# A nanobody against a helix and loop of an iclR-type domain

An aspartate on one helix stood out at this site on the HTH iclR-type domain-containing protein from Thermoprotei, because two loops of the starting nanobody converged on it with hydrogen bonds. All the structures and binding effects described here were computed, not measured.

Target sequence: MDLDEDHKAILDVLSKYGELNITRIVRYTGLHFRTVTRKLKDLVVNGYVEERRYGRLRLYRIKGKPWGYEMFSP

Starting nanobody: QVQLVESGGGLVQAGGSLRLSCVVSGSIFSLSYLGWYRQAPGKQRELVAAISLSGITKYVDSVKGRFTISKDNAKKTVYLQMNSLKPEDTADYFCNLRSIFNPRSEVWGQGTQVTVSS

Co-folded model of the target and the binder:
């Protein structure tokens, strides 16, 4: 799939903070909740992001990325 | 696999400008963090500038206001515009790529030398 700017913004936030719920993704990206929900579904379905469930909580992270790894560190 | 080819280095007088380019081939360019690092003789390699997937930038303090990182997704190219160059900017400059899916596996270019004369 072609990633748009909303997909990239979500991926940037997940790469920075690791694993997040939707509320934190909305807060950090500044995107509307409905947009985040739709774009996350795209990213999960297409294998860019994995969803992990803890009861009714849904957490998201970049597929395969080690938790907490900084992308800009030397 | 993924290859990075830098160009645009050279000799320039203090106060001058250069524009570095890094062309990325066979890559997931749009899914990668891109950066410029530099290494002066006898020093460790240091981050100069980086750009995220969505265009968020980061700079080392010594180049803020003078250097600008940018990219062109269609050309798979990342740029470093270097203005107001100082002798202390003299170094070998390297392009760096990290995929969001494999951040421990960095890809480096061969480097391009920048020499700033006083």
């Amino acid at each position: 799939m072609d990633l748009d700017e909303d997909h990239k913004a979500i991926l940037d936030v997940l790469s920075k903070y690791g694993e997040l719920n939707i509320t934190r993704i909305v807060r950090y990206t500044g995107l509307h909740f409905r947009t985040v929900t739709r774009k996350l579904k795209d990213l999960v379905v297409n294998g860019y992001v994995e969803e992990r469930r803890y009861g009714r909580l849904r957490l998201y992270r970049i597929k395969g990325k080690p938790w907490g790894y900084e992308m800009f560190s030397p | 696999q993924v290859q990075l080819v830098e160009s645009g280095g050279g000799l320039v007088q203090a106060g001058g400008s250069l524009r570095l380019s890094c062309v990325v081939s066979g890559s997931i360019f749009s899914l990668s963090y891109l950066g410029w690092y530099r290494q002066a003789p006898g020093k460790q390699r240091e981050l100069v500038a980086a750009i995220s997937l969505s265009g968020i930038t980061k700079y080392v303090d010594s180049v803020k206001g003078r250097f600008t990182i940018s990219k062109d997704n269609a050309k798979k190219t990342v740029y470093l515009q270097m203005n107001s160059l100082k002798p202390e900017d003299t170094a070998d400059y390297f392009c760096n790529l990290r995929s969001i899916f494999n951040p421990r596996s960095e890809v480096w270019g061969q480097g391009t030398q920048v020499t700033v004369s006083s």

Numbering runs sequentially along each chain, not by an antibody scheme. The aspartate was target D12, held by the binder's Y33 in CDR1 and S52, L53 and S54 in CDR2. The binder's CDR3 lay against target L11, Y48, I62 and the loop around P66. Each variant was built on the current lead, initially the starting design, and compared with it. Substitutions always refer to the binder.

## CDR2 and the D12 helix

The first variant carried S54→Q in CDR2. The serine had rested against target K8 and hydrogen-bonded to D12 through both backbone and side chain. The result was a large predicted loss, and the complex could not be modelled reliably. Glutamine can also donate hydrogen bonds, but it was probably too long to reach D12 from the same backbone position.

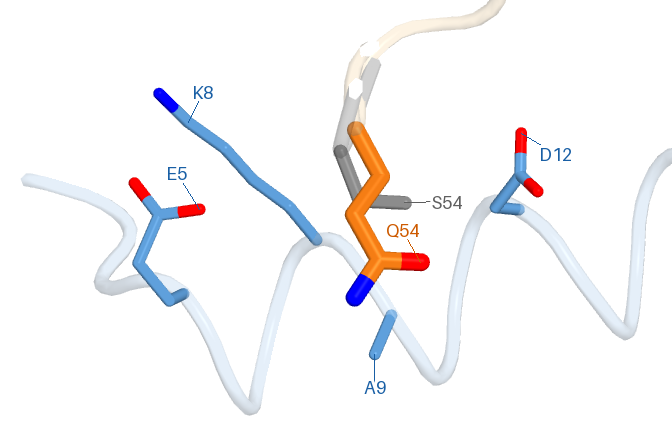
S54→Q near target E5, K8, A9 and D12, with the old side chain gray, the new one orange and target residues blue. Only one of the repeated predictions is pictured each time, with dashes for its possible hydrogen bonds; only those that persist from model to model count as bonds in the text.

Next came L53→V in CDR2 with I100→V in CDR3. L53 had touched target K8 and L11 while its backbone bonded to D12, and I100 had touched L11 and I62. The pair was predicted to be very harmful, leaving no trustworthy binding geometry. Both side chains lost a carbon, which may have left L11 poorly covered.

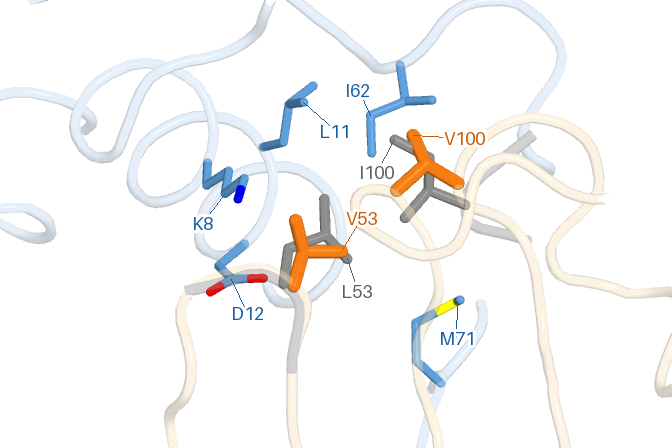
L53→V and I100→V laid onto the earlier pose, with target K8, L11, D12 and I62.

## CDR1 and its neighbors

Y33→R was combined with S54→N. The tyrosine had hydrogen-bonded to target D12 and S15 and lain against M71 and F72, while S54 had also bonded to D12. A large predicted loss followed, with no dependable pose. Arginine looks like a natural partner for aspartate, but a complementary charge may not have made up for disturbing both existing donors.

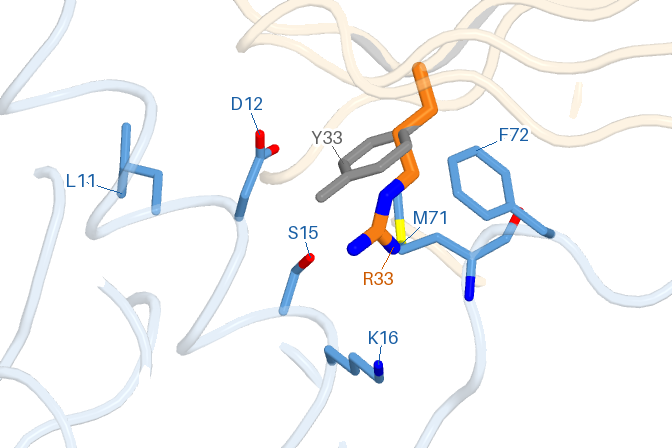
Y33→R laid onto the earlier pose, with target D12, S15, M71 and F72.

A broader variant joined L31→I, Y33→Q, L53→A and P103→I. L31 had contacted target L3 and Y48, Y33 and L53 had flanked D12, and P103 had met K65, P66, Y69 and M71. This set was predicted to be severely harmful, and its placement was uncertain. With all three binding loops altered, no single substitution could be blamed.

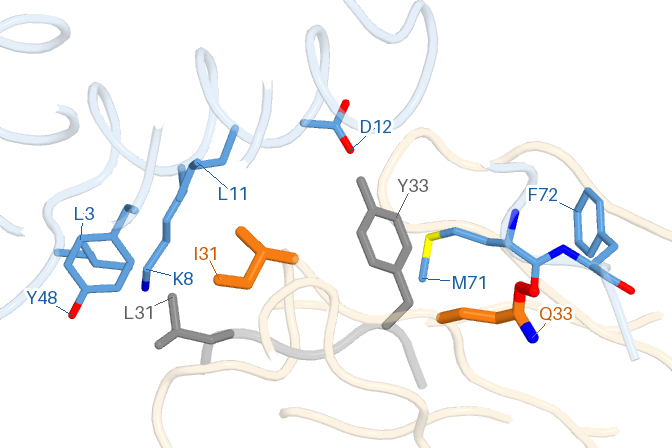
Y33→Q and L31→I, with target L3, D12, Y48, M71 and F72.

Y33→L was paired with I56→T in CDR2. Unlike Y33, with its bonds to target D12 and S15, I56 had only grazed D12 and F72. The outcome was a predicted loss, again without a reliable pose. Leucine kept a nonpolar surface but had no hydroxyl for those bonds, a plausible cause that the second substitution left unproven.

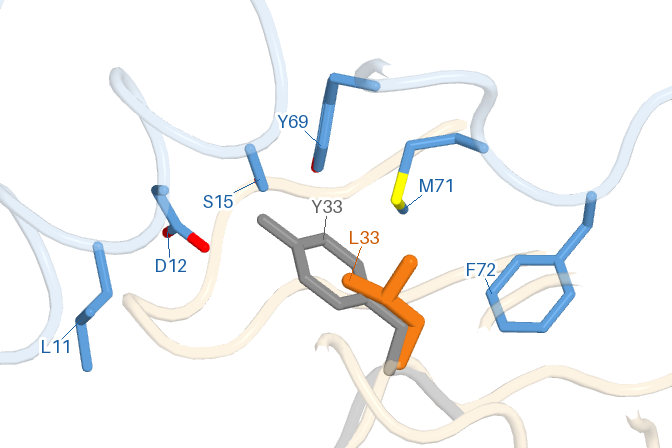
Y33→L, with target D12, S15, M71 and F72.

I28→N and S30→D changed the start of CDR1, where I28 had made no lasting contact and S30 had just brushed target K8. Together they were predicted to be harmless but brought no gain, and the starting design remained the current lead. N28 stayed clear of the target and D30 still only brushed K8, so the opposite charges apparently did not engage.

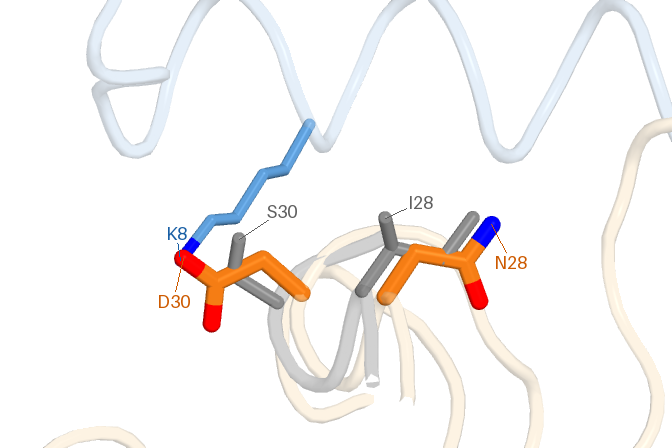
S30→D and I28→N, with target K8.

## The end of CDR3 and W67

S105→V replaced a CDR3 serine that had no consistent contact with the target. It produced a large predicted gain and became the current lead. V105 made only slight contact with target W67, but the binder's Y33 now reached target G68 and Y69, and its framework residue Y37 reached M71. Valine favors an extended backbone, so it may have helped by steadying CDR3 and reseating the binder against the target loop.

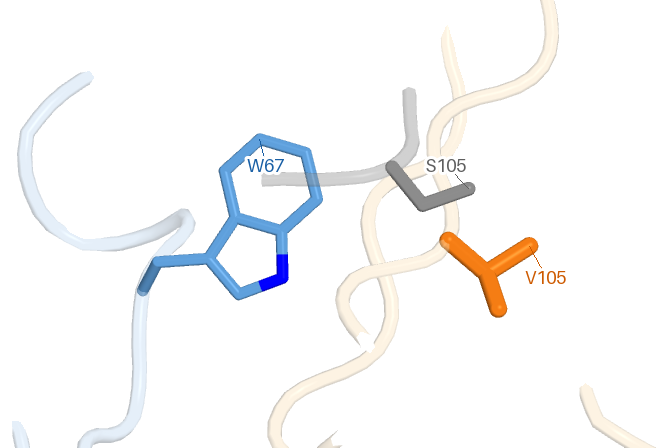
S105→V beside target W67, with the old binder laid onto the new pose.

## The donors around D12

S52→Q and L53→F in CDR2 were tried with F101→S and R104→E in CDR3. S52 had bonded to target D12 and touched F72, and L53 had covered K8, L11 and D12. F101 had rested on Y48 and I62, and R104 on W67. The predicted loss was large, and no credible pose emerged. Crowding at D12, removal of an aromatic contact and the charge reversal could each have contributed.

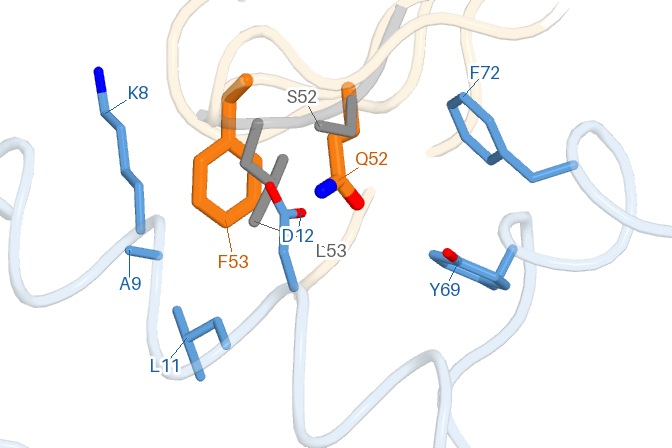
L53→F and S52→Q laid onto the earlier pose, with target K8, L11, D12 and F72.

Y33→T was tested alone, replacing the tyrosine that bonded to target D12 and S15 and lay against G68, Y69 and F72. It was predicted to be strongly harmful. T33 still touched Y69 and F72 and bonded to the backbone of G68, but the bonds to D12 and S15 disappeared, and neighboring contacts rearranged. A hydroxyl alone was apparently insufficient without the ring that carried it to the helix.

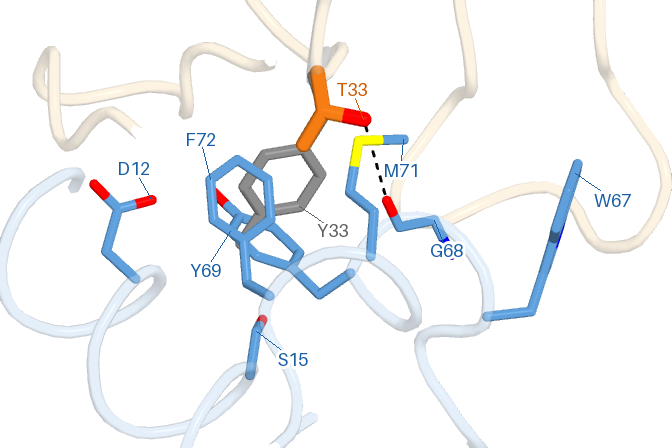
Y33→T, with target D12, S15, G68, Y69 and F72.

S54→M altered the serine that, in the current lead, touched target K8 and A9 and bonded to D12. This gave a large predicted loss. M54 contacted E5, A9 and D12 and kept the backbone bond, but lost the side-chain bond. Together with the glutamine result, this suggested that the position needed a short hydrogen-bond donor.

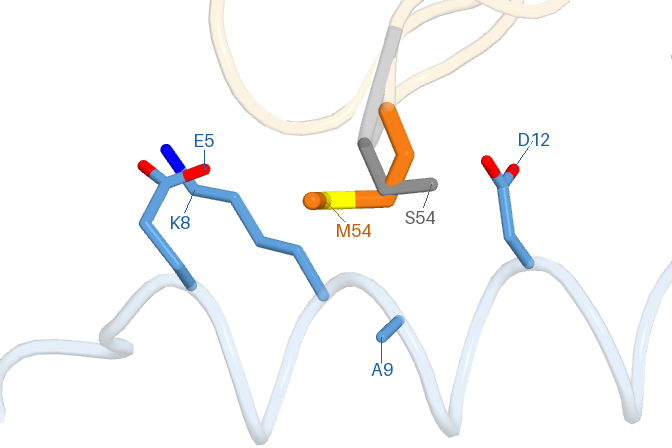
S54→M, with target E5, K8, A9 and D12.

## The interface rim and the L11 patch

V105→K exchanged the valine that skimmed target W67 for a long, charged residue. A large loss was predicted. K105 found no steady partner, the binder shifted, and the contacts that Y33 and Y37 had gained with valine vanished. This supported the idea that valine influenced how the whole binder sat.

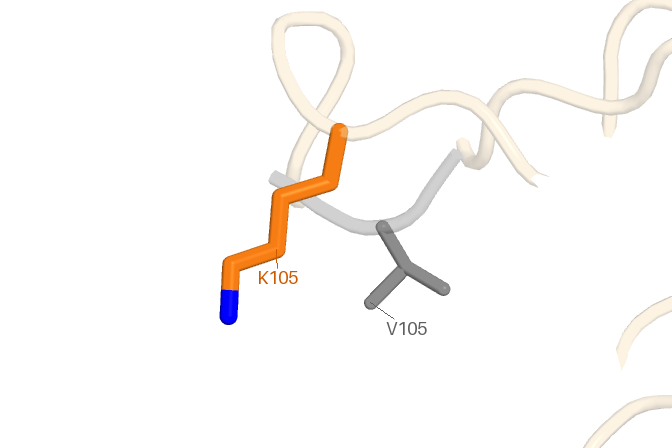
V105→K with the old binder laid onto the new pose, and no target residue close enough to draw.

S30→G removed a CDR1 side chain that had only grazed target K8. Predicted binding was essentially unchanged, and the substitution was not kept. G30 grazed K8 too, suggesting that the serine had contributed little.

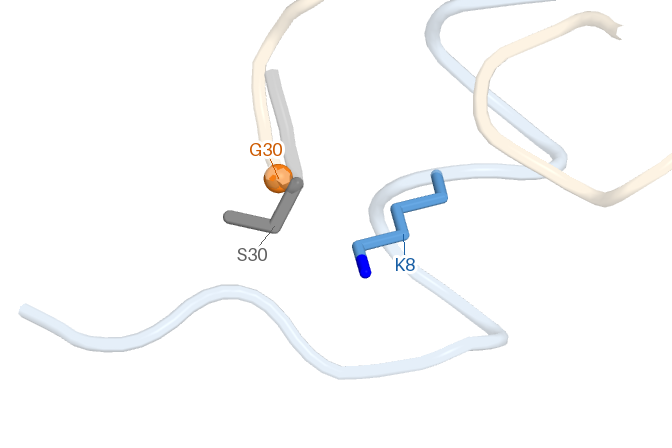
S30→G, with target K8.

In CDR3, I100→L came with R104→G. In the current lead, I100 had touched target L11 and R104 had leaned on W67. The pair was predicted to be harmless, but without a gain it was not adopted. L100 reached L11, I62 and P66 and formed a backbone-to-backbone hydrogen bond with W67. Meanwhile G104 kept little contact with W67, binder S99 lost its bond to W67, and binder Y37 left M71. These changes may have cancelled out.

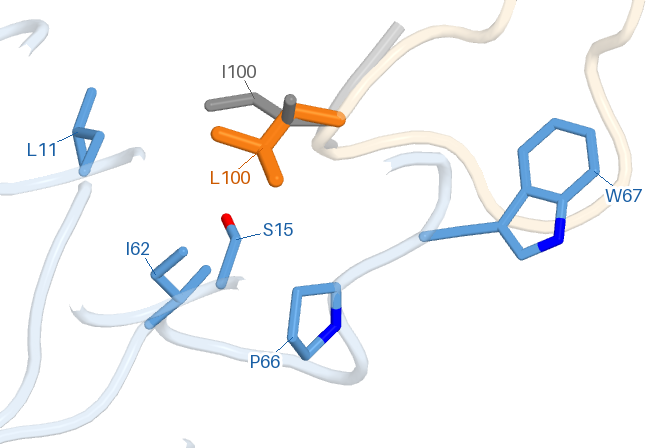
I100→L, with target L11, I62, P66 and W67.

I100→G removed the side chain that met target L11, and was predicted to be harmful. G100 only skimmed I62 and the stretch from K65 to G68, while binder Y37 and L47 lost touch with target M71. The position probably needed nonpolar bulk to cover L11.

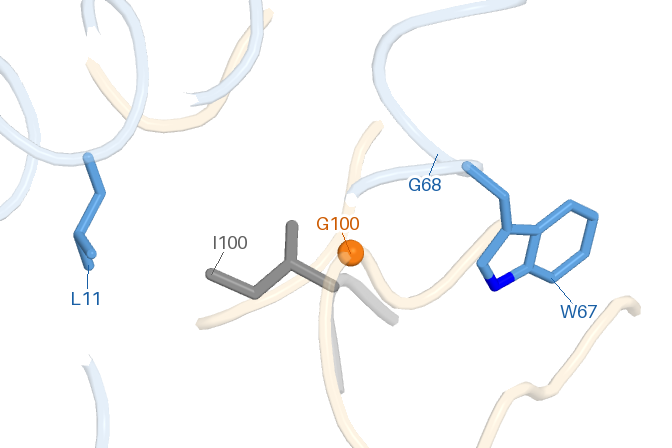
I100→G, with target L11, W67 and G68.

L53→V was then paired with N102→L in CDR3. L53 had lain against target K8, L11 and D12, whereas N102 had no stable contact. The variant suffered a large predicted loss and could not be placed with confidence. Both variants containing V53 had now fared badly, hinting that valine's shorter, branched shape fitted poorly, although it was never tested alone.

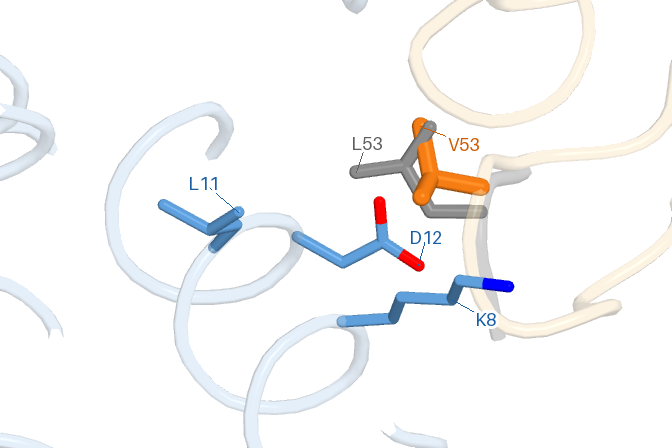
L53→V, with target K8, L11 and D12.

I51→R replaced a CDR2 residue in marginal contact with target F72. The substitution was predicted to be harmful. R51 touched F72 just as lightly, so the contacts offered no explanation. This position often faces a nanobody's core, where a charge could have disturbed the support for CDR2.

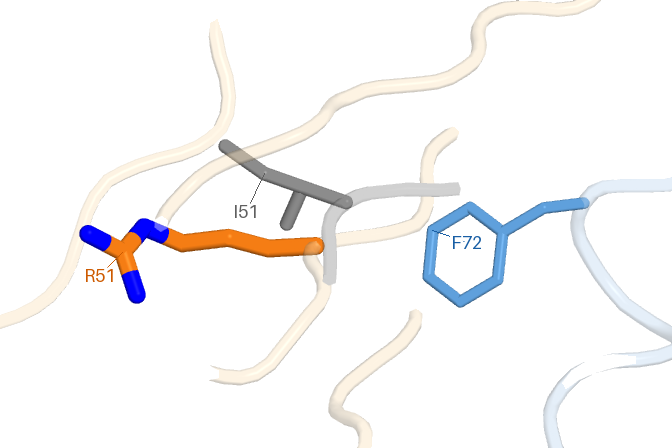
I51→R, with target F72.

## CDR3 and the loop around P66

S30→D in CDR1 was combined with I100→L, P103→Y and R104→G in CDR3. S30 had brushed target K8, I100 had met L11 and R104 had met W67, while P103 no longer made steady contact in the current lead. The combination gave a large predicted gain, and all four substitutions were carried forward. D30 now formed a salt bridge with K8. L100 touched L11 and P66 and bonded to the W67 backbone, Y103 lay against K65 and W67, and G104 hardly met the target. Binder Y37 lost its contact with M71.

The other three substitutions had appeared in neutral variants, making Y103 an attractive explanation, since an aromatic ring suits both tryptophan and the hydrocarbon stem of lysine. But it was not isolated, and the salt bridge was also new.

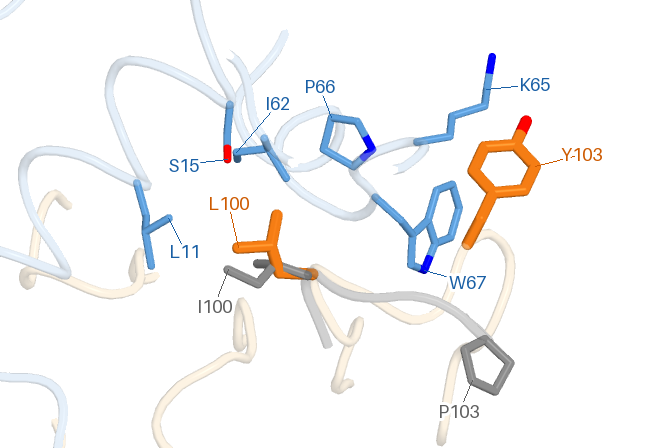
I100→L and P103→Y, with target L11, K65, P66 and W67.

N102→D put a negative charge on a CDR3 residue that lightly touched target W67. The result was a predicted loss, even though D102 gained a hydrogen bond to W67 through its backbone. The contacts did not account for this, although the charge may have been costly without a positive partner.

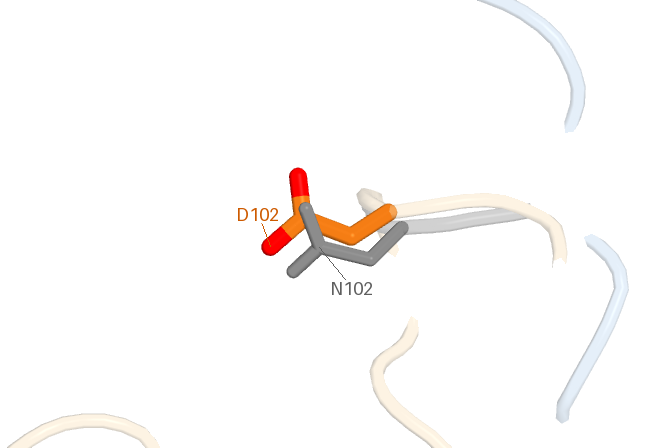
N102→D, with no target residue close enough to draw.

S32→Y in CDR1 accompanied S99→N in CDR3. S32 had made no persistent contact, and S99 had only skimmed target W67. The pair was predicted to be helpful and became the current lead. Neither new residue touched the target more than before, but binder D30 gained contact with L3, and binder Y33 settled against D12 while leaving M71. The benefit was probably indirect and could not be assigned to either substitution.

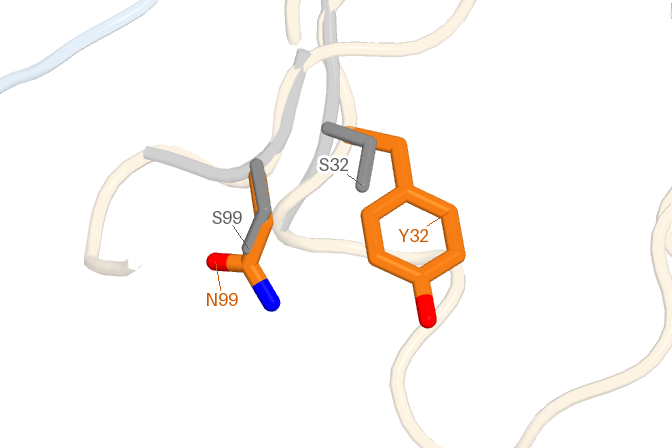
S99→N and S32→Y, with no target residue close enough to draw.

## The whole interface

That variant was the best overall, with a confidently modelled interface and a large predicted gain over the start. It carried S30→D, S32→Y, S99→N, I100→L, P103→Y, R104→G and S105→V.

Final nanobody: QVQLVESGGGLVQAGGSLRLSCVVSGSIFDLYYLGWYRQAPGKQRELVAAISLSGITKYVDSVKGRFTISKDNAKKTVYLQMNSLKPEDTADYFCNLRNLFNYGVEVWGQGTQVTVSS

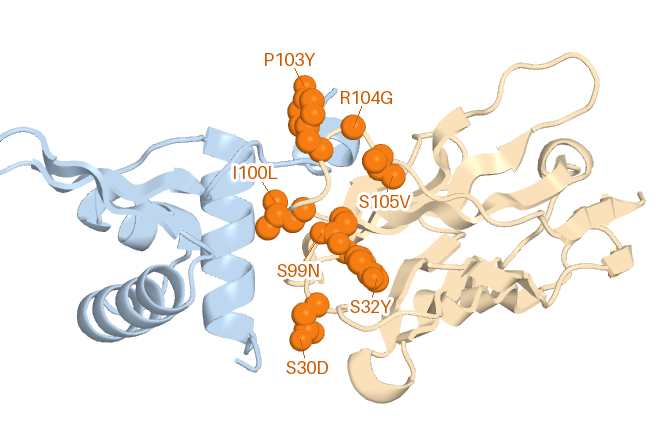
The final complex, with the target pale blue, the binder pale orange and side chains that differ from the start as orange spheres.

At target D12, the predictions favored keeping the original donors: tyrosine at binder position 33, which also reached S15, and small serines at 52 and 54. Single substitutions supported this at 33 and 54, while 52 changed only in company.

Around target L11, they favored nonpolar bulk, with leucine at binder position 53 and leucine or isoleucine at 100. Binder L31 and F101 covered the neighboring surface of L3, Y48 and I62, and A50 and K58 met F72, though none was tested alone.

Beside target W67, the predictions favored valine at binder position 105, whose backbone bonded to W67 in the final model. They also favored a combination that placed tyrosine at 103, against K65 and W67, and aspartate at 30, opposite K8.

They disfavored long side chains at 54, loss of the ring at 33, glycine at 100, and new charges at 51, 102 and 105. Overall, this target appeared to want its D12 hydrogen bonds preserved and its L11 patch covered, with room for improvement in the binder residues around them.